Minibinder variants against the DUF1840 domain-containing protein of Vibrio mytili

The target is a DUF1840 domain-containing protein from Vibrio mytili, and the site considered here poses a mixed chemical problem. Greasy side chains, among them methionine, leucine, phenylalanine and proline, lie close to arginines and to stretches of loop and strand whose backbone can still hydrogen-bond. A binder has to cover the grease without leaving the charged and polar groups unanswered. The structures here are models, and whether each change helped or hurt binding was likewise computed, never tested at the bench.

Target sequence: MLITFRCKAYANVMMFGDVALHMLQLMGVSQTVPSSISPTEAATALSNLKAAIEQEKARAQDEDKQDEDNDDEWAPTPVSLSSRAIPLIELLSAAVADDCDVMWDSN
Starting binder sequence: NNEEEFSDEEWARRFYRLLRELMRKMGGRTSNNVQVLFEAFMKVRKSGGPESIEELKEAIREFMEQVEDNPEARKLLIEMLRLI

Structure prediction before any mutation:
Amino acid sequence: MLITFRCKAYANVMMFGDVALHMLQLMGVSQTVPSSISPTEAATALSNLKAAIEQEKARAQDEDKQDEDNDDEWAPTPVSLSSRAIPLIELLSAAVADDCDVMWDSN
Amino acid sequence: NNEEEFSDEEWARRFYRLLRELMRKMGGRTSNNVQVLFEAFMKVRKSGGPESIEELKEAIREFMEQVEDNPEARKLLIEMLRLI
């Protein structure tokens, strides 16, 4: 399942449904699909998402800070949550700047 | 050819070539949406099930809407749809 975030001020952002629902949770908005938020709600969602991503980065850094990382770095590194969030942060920022709604839907 | 039980390696090579050409035409940097296309393709390669194939079709159709004013990119996406 794919979920697409849309706003008049930015290009659409596609996410797999499980990633998208996690982003909605971090944004502090309804996890219903389809749904939408106002520019005021987008500003709050943007702040919430940024804060959650910084917390996730801090937790990940603590685990990596063990220094004697005895794992076999050969394992492929998955795309981080923060990297997946960047386009959505940009979309929310554009929506706030242009005072437009943000919506999301699925196919 | 047992398309339902086996991944068609010729299919996969043709699809991957189209994806690489799309990346080149989109400026060389992977956008989020091109990355989603790659991930959907990899899911089809791993499972080949109808859910993964439908997700790939959804990604292609959504991406076509985002490049309405780029006929070369749309042509590549249409060719990808014809392969699946």
């Amino acid at each position: 399942m794919l979920i697409t975030f849309r706003c008049k001020a930015y290009a659409n952002v596609m996410m797999f449904g499980d990633v998208a629902l996690h982003m909605l949770q971090l944004m502090g908005v309804s996890q219903t699909v389809p749904s939408s938020i106002s520019p005021t709600e987008a500003a709050t969602a943007l702040s919430n998402l940024k804060a959650a991503i910084e917390q996730e980065k801090a937790r990940a850094q603590d685990e990596d800070k063990q220094d004697e990382d005895n794992d076999d770095e050969w394992a492929p590194t998955p795309v981080s949550l923060s990297s997946r969030a960047i386009p959505l942060i940009e979309l929310l920022s554009a929506a706030v700047a242009d005072d437009c709604d943000v919506m999301w839907d699925s196919n | 050819n047992n398309e339902e039980e086996f991944s068609d390696e010729e299919w996969a090579r043709r699809f991957y070539r189209l994806l690489r050409e799309l990346m080149r035409k989109m400026g060389g940097r992977t956008s989020n949406n091109v990355q989603v296309l790659f991930e959907a393709f990899m899911k089809v390669r791993k499972s080949g099930g109808p859910e993964s194939i439908e997700e790939l079709k959804e990604a292609i159709r959504e991406f076509m809407e985002q490049v309405e004013d780029n006929p070369e990119a749309r042509k590549l996406l249409i060719e990808m749809l014809r392969l699946i």

The starting minibinder, 84 residues long, was modelled with two helices against the site. On helix 3, the side chains of Asn32 and Asn33 hydrogen-bonded to the target's backbone at Met14, Asn33 also reaching that of Asn12. Val36, Ala40 and Lys43 packed against the target's Phe16, and Glu39 paired with its Arg84. On helix 4, Glu55 hydrogen-bonded to the backbone of the target's Met1, while Glu62 and Glu65 both formed salt bridges with its Arg6.

The first variant combined Ala40→Ile on helix 3 with Glu58→Arg on helix 4. In silico, its affinity declined relative to the running best, which was still the starting design. Ala40 had packed on the target's Phe16, and Glu58 had sat at the fringe of Met1, Leu2 and Asn107. The variant's own contacts could not be modelled reliably; perhaps the larger isoleucine crowded the phenylalanine.

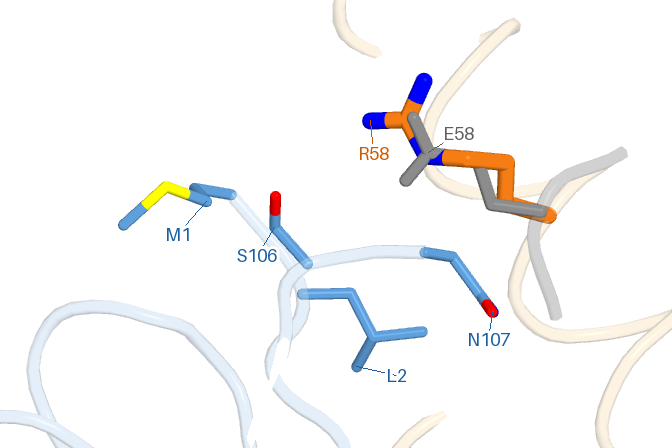
Glu58→Arg in close-up, with the old side chain in gray, the new one in orange and the target's Met1, Leu2, Ser106 and Asn107 in blue. In every panel, a dashed line is a polar contact in that particular model; the discussion ignores those that don't recur across predictions.

Next came Asn32→Leu with Ala40→Met, both on helix 3. The predicted outcome of this pair for engagement of the target was a loss. Asn32 had hydrogen-bonded to Met14's backbone and packed on Pro87 of the target. The new contacts were again uncertain, but a leucine side chain cannot hydrogen-bond, which may have contributed.

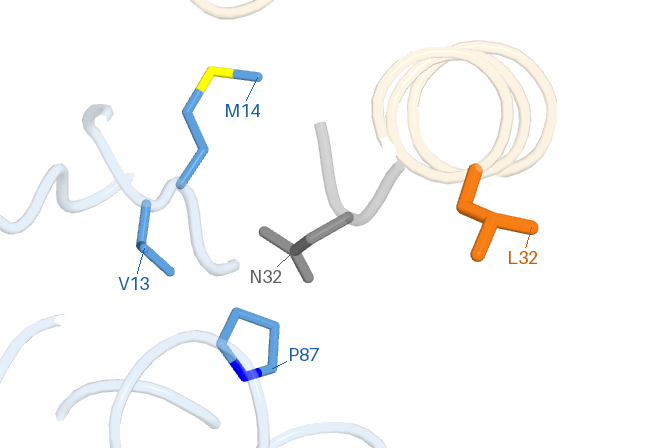
Asn32→Leu laid onto the earlier design's pose, near the target's Val13, Met14 and Pro87.

Another variant paired Val36→Leu with Glu62→Asp. Where these swaps were made, the binder's affinity was predicted to slip. Val36 had packed on the target's Met14 and Phe16; Glu62 had packed on Thr4 and Met14, paired with Arg6 and hydrogen-bonded to Asn12. Aspartate keeps the charge but is shorter, so it may not have reached as well. No dependable pose was available to check this.

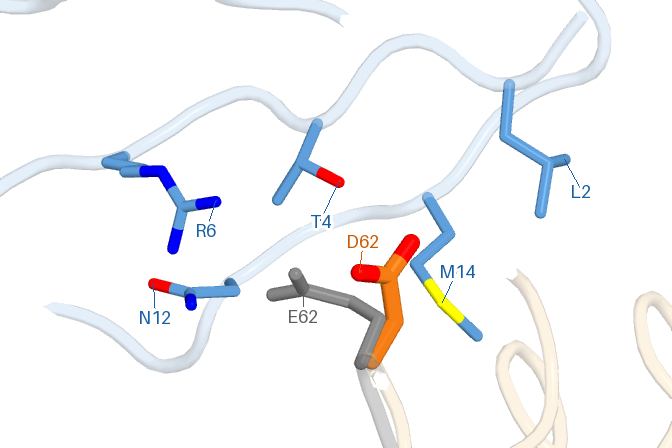
Glu62→Asp laid onto the earlier design's pose, with the target's Leu2, Thr4, Arg6, Asn12 and Met14.

Asn32→Leu then appeared with Glu39→Asp, also on helix 3. With both made, the binder was expected to bind the target worse. Glu39 had packed on the target's Phe16 and paired with its Arg84. Its replacement has the same charge on a shorter side chain, a plausible handicap, though the model did not settle where either new residue sat.

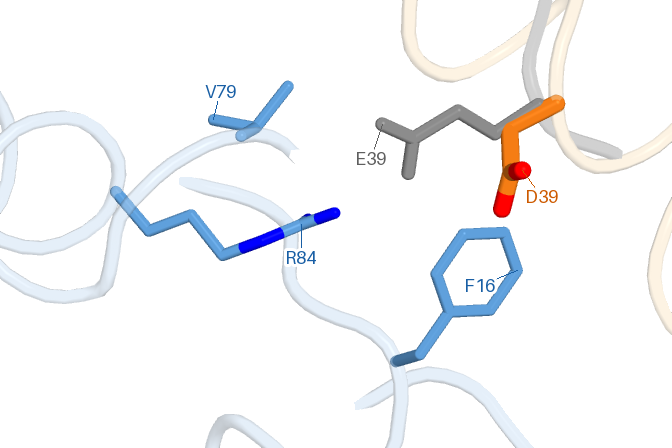
Glu39→Asp laid onto the earlier design's pose, beside the target's Phe16, Val79 and Arg84.

A triple variant carried Asn32→Glu, Lys43→Phe and Glu65→Asp. In silico, its affinity declined relative to the running best. The starting residues had, in turn, bonded to Met14's backbone, packed on Phe16 and paired with Arg6, all on the target. With the new contacts unresolved, the loss cannot be assigned to one swap; the shorter acid at 65 may have weakened the pairing with arginine.

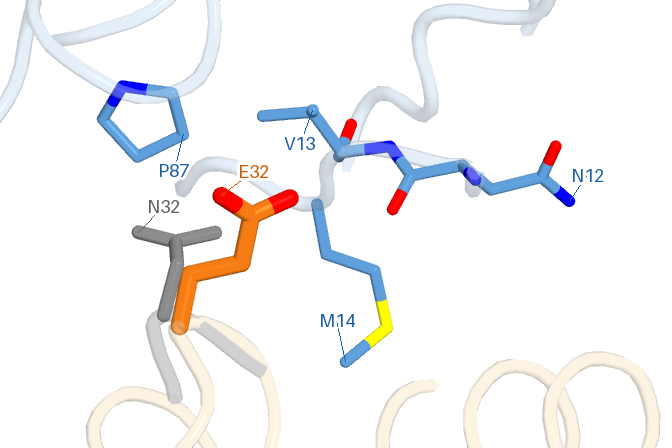
Asn32→Glu laid onto the earlier design's pose, near the target's Asn12, Val13, Met14 and Pro87.

Two swaps on helix 4 followed, Ile60→Leu and Phe63→Leu. The predicted outcome for engagement of the target was a large improvement, and both became part of the running best. The contacts do not explain its size: residue 60 touched nothing steadily before or after, and residue 63 stayed at the margin of the target's Met14. Elsewhere, the binder's Arg29 came to pack on the target's Tyr10. Leucine generally suits helices better than isoleucine, so the effect may lie within the binder itself.

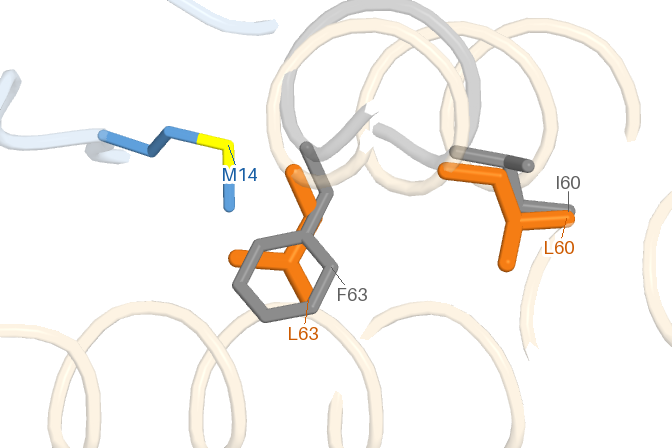
Phe63→Leu and Ile60→Leu in close-up, with the target's Met14.

The following variant held Lys43→Arg on helix 3 and Glu58→Gln on helix 4. Where these swaps were made, the binder's affinity was predicted to climb, and both were carried forward. Arg43 packed on the target's Phe16 as lysine had. Gln58 kept the packing on Leu2 and the hydrogen bond to its backbone, and added one to the backbone of Ser106. That extra bond may have helped, although Arg29 lost its packing on Tyr10.

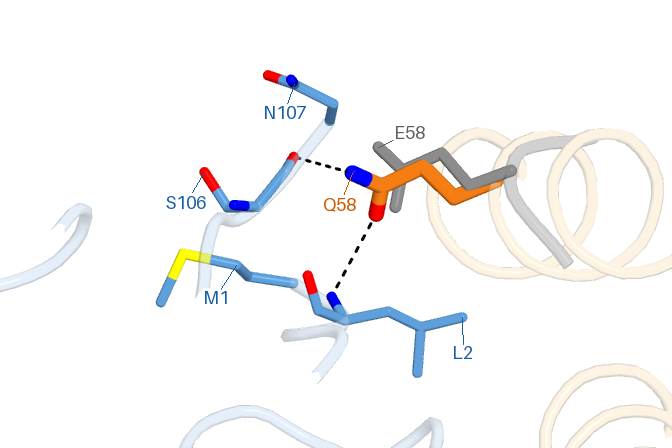
Glu58→Gln in close-up, with the target's Met1, Leu2, Ser106 and Asn107.

Thr30→His, Asn32→His and Glu55→Ile were then made together. With all three, the binder was predicted to bind the target about equally well, and the running best stayed as it was. His32 packed on the target's Pro87 as asparagine had and gained a hydrogen bond to Met14's backbone. Ile55 kept its packing on Met1 and Phe16 but lost the bond to Met1's backbone, and Glu65 lost its salt bridge with Arg6. Residue 30 had no steady contact. Gains and losses may simply have offset each other.

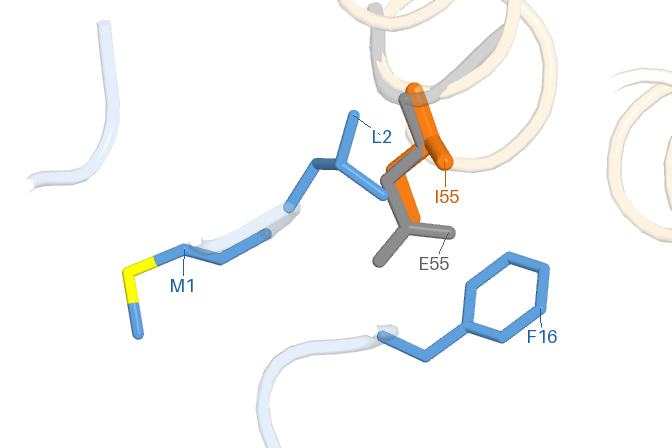
Glu55→Ile in close-up, with the target's Met1, Leu2 and Phe16.

Phe41→Ile on helix 3 was tried with Glu55→Val on helix 4. In silico, this variant's affinity declined relative to the running best. Phe41 had packed on the target's Trp74, and isoleucine did not. Val55 still packed on Met1 and Phe16 but, lacking a polar group, gave up the hydrogen bond to Met1's backbone. Asn32 regained its bond to Met14, which evidently did not compensate in the prediction.

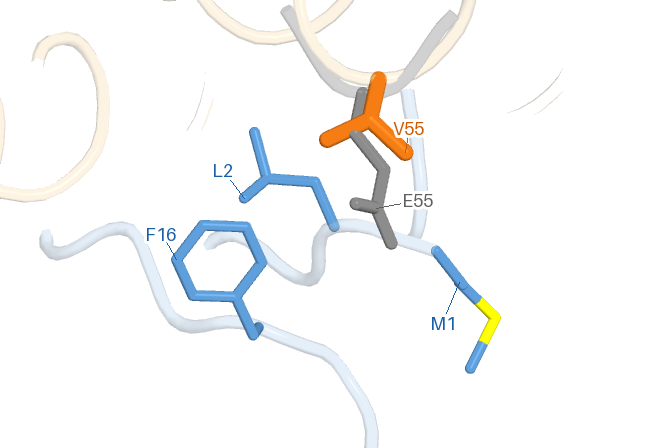
Glu55→Val in close-up, with the target's Met1, Leu2 and Phe16.

Another triple brought Ala12→Gly on helix 2, Arg43→His and Glu55→His. Its predicted outcome for engagement of the target was a large loss. Gly12 no longer packed on the target's Trp74, and His55 kept its bond to Met1's backbone but dropped its packing on Phe16. His43 still packed on Phe16, and Arg29 again met Tyr10. The lost packing may matter, but it looks modest beside so large a drop.

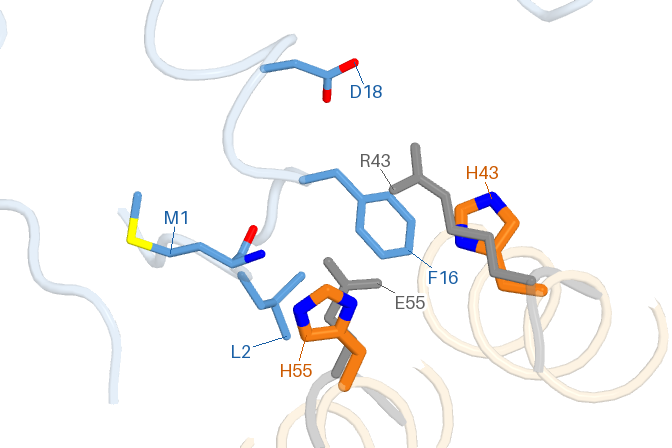
Glu55→His and Arg43→His in close-up, with the target's Met1, Leu2, Phe16 and Asp18.

Gln35→Ala, Arg43→Ala and Arg45→Gln all fell on helix 3. Where they were made together, the binder's affinity was predicted to slip badly. Arg45 had formed a salt bridge with the target's Asp72 and packed on Trp74; neutral Gln45 did neither. Ala43 was too small to keep the packing on Phe16, while Gln35 had only grazed Pro76. Losing a charge pair and packing at once is a reasonable explanation, with the shares unknown.

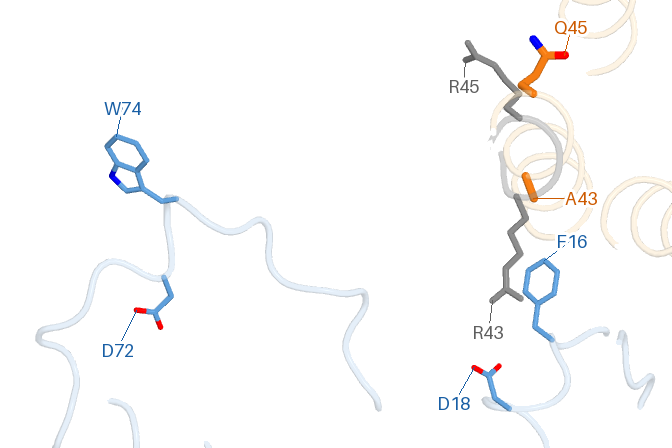
Arg45→Gln and Arg43→Ala in close-up, with the target's Phe16, Asp18, Asp72 and Trp74.

Next were Met42→Val, Arg43→Tyr and Glu62→Tyr. With these in place, the binder was expected to bind the target far worse. Val42 lost packing on the target's Trp74 and Ala75, and Tyr43 only skimmed Phe16. Tyr62 kept Met14 but lost Thr4, Asn12 and the salt bridge with Arg6, as an uncharged side chain must. Asn33 also let go of Asn12 and Met14, while Asn32 gained bonds to Met14's backbone and to Arg84.

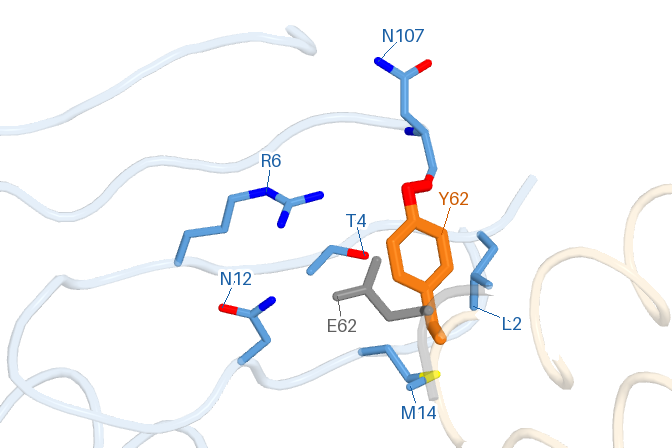
Glu62→Tyr in close-up, with the target's Leu2, Thr4, Arg6, Asn12, Met14 and Asn107.

Arg13→Lys on helix 2 joined Glu55→Gln and Glu62→His on helix 4. In silico, this variant's affinity declined sharply relative to the running best. His62 still packed on the target's Thr4 and Met14 and gained hydrogen bonds to Thr4 and to Asn107's backbone, but it lost the pairing with Arg6. Gln55 no longer bonded to Met1's backbone, and position 13 had been peripheral. The missing negative charge opposite arginine may have outweighed the new bonds.

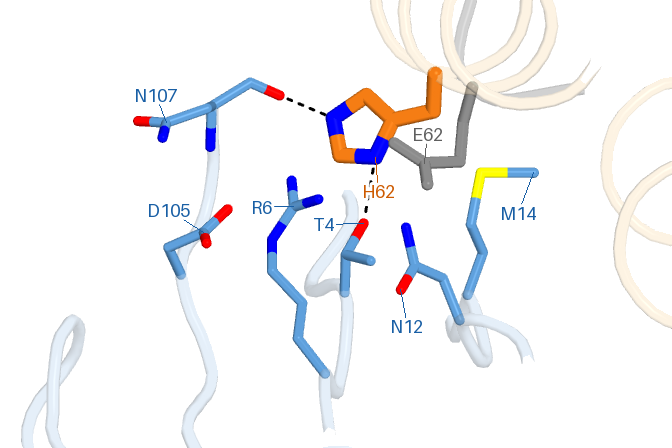
Glu62→His in close-up, with the target's Thr4, Arg6, Asn12, Met14, Asp105 and Asn107.

Asn32→His returned, now with Ala40→Gly. The predicted outcome of the pair for engagement of the target was a large loss. His32 packed on the target's Val13 as well as Pro87, but Gly40, with no side chain to offer, scarcely met Phe16. Gln58 lost its bond to Ser106 and Glu65 its pairing with Arg6, despite a new salt bridge from Arg43 to Asp18. Glycine also loosens helices, which may have added to the harm.

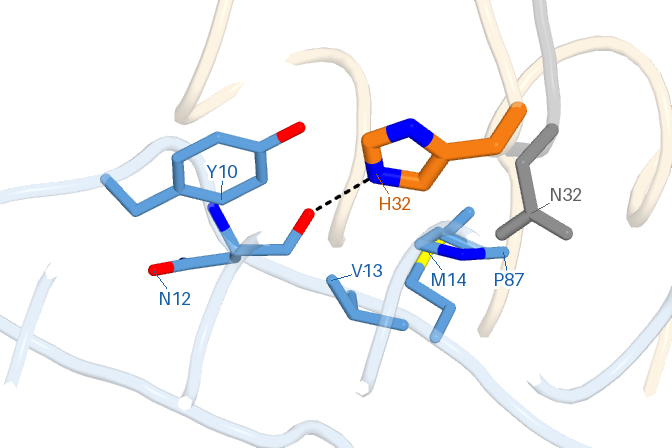
Asn32→His in close-up, with the target's Tyr10, Asn12, Val13, Met14 and Pro87.

Asn1→Ser, Glu5→Tyr and Arg29→Gln came as a set. Where they were made, the binder's affinity was predicted to climb, and all three were carried forward. Residues 1 and 5 had no steady contact with the target before or after. In the loop before helix 3, Gln29 packed on the target's Tyr10 and hydrogen-bonded to Ala11's backbone, where Arg29 had held nothing steadily. Those contacts may account for the gain, though the set was never split.

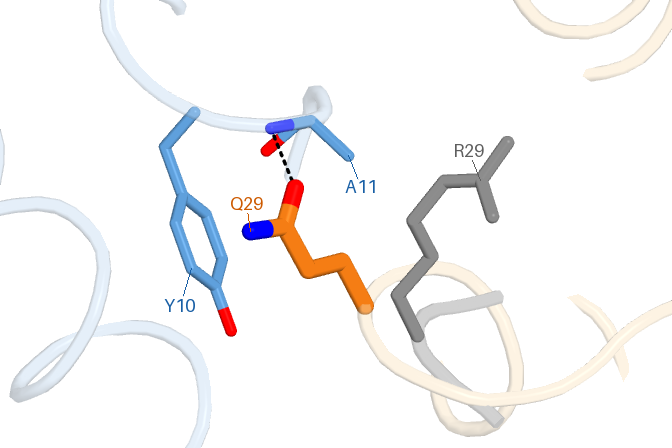
Arg29→Gln in close-up, with the target's Tyr10 and Ala11.

Arg43→Asn was combined with Glu62→Ala. With both made, the binder was predicted to bind the target worse. Asn43, shorter than arginine, was left with only slight contact with the target's Phe16. Ala62 still packed on Met14 but lost Thr4 and the salt bridge with Arg6. It also removed a negative charge lying close to the target's Asp105, a relief that apparently did not repay the lost pairing.

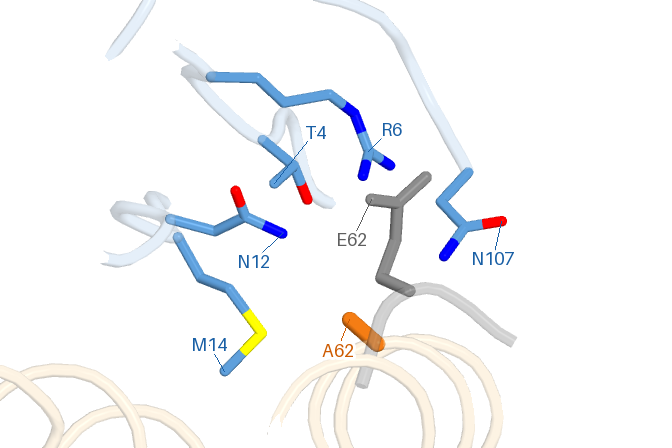
Glu62→Ala in close-up, with the target's Thr4, Arg6, Asn12, Met14 and Asn107.

The overall best was therefore the variant that added Asn1→Ser, Glu5→Tyr and Arg29→Gln to the earlier Ile60→Leu, Phe63→Leu, Lys43→Arg and Glu58→Gln. It was predicted to bind far better than the starting design.

Best binder sequence: SNEEYFSDEEWARRFYRLLRELMRKMGGQTSNNVQVLFEAFMRVRKSGGPESIEELKQALRELMEQVEDNPEARKLLIEMLRLI

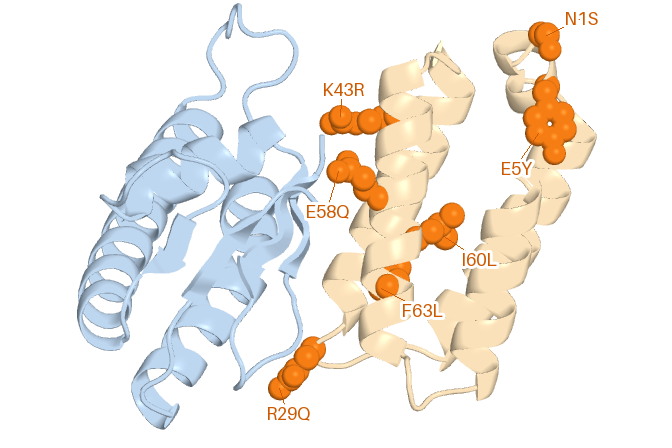
The whole final complex, with the target in pale blue, the binder in pale orange and the side chains that differ from the start as orange spheres.

For this target, the predictions favor a binder whose helix 3 covers Phe16 and Met14 and whose helix 4 answers Arg6. Position 62 wants a glutamate: aspartate, tyrosine, histidine and alanine all appeared in weaker variants, though always with other swaps. Position 40 wants a small alanine, since both larger residues and glycine accompanied losses. Position 43 is best served by a long, basic side chain that packs on Phe16, and position 39 by glutamate facing Arg84. At 55, glutamate remains the safest choice for Met1's backbone; isoleucine was tolerated in one combination, while valine, histidine and glutamine came with losses. At 32, asparagine is sound and histidine may be acceptable, but leucine and glutamate fared poorly in company. Glutamines at 58 and 29 suit the exposed backbone near Leu2, Ser106 and Ala11. What to avoid is trading away the charge opposite Arg6 or the packing on Phe16 for contacts elsewhere. The leucines at 60 and 63 are worth keeping too, even though the contacts do not show why.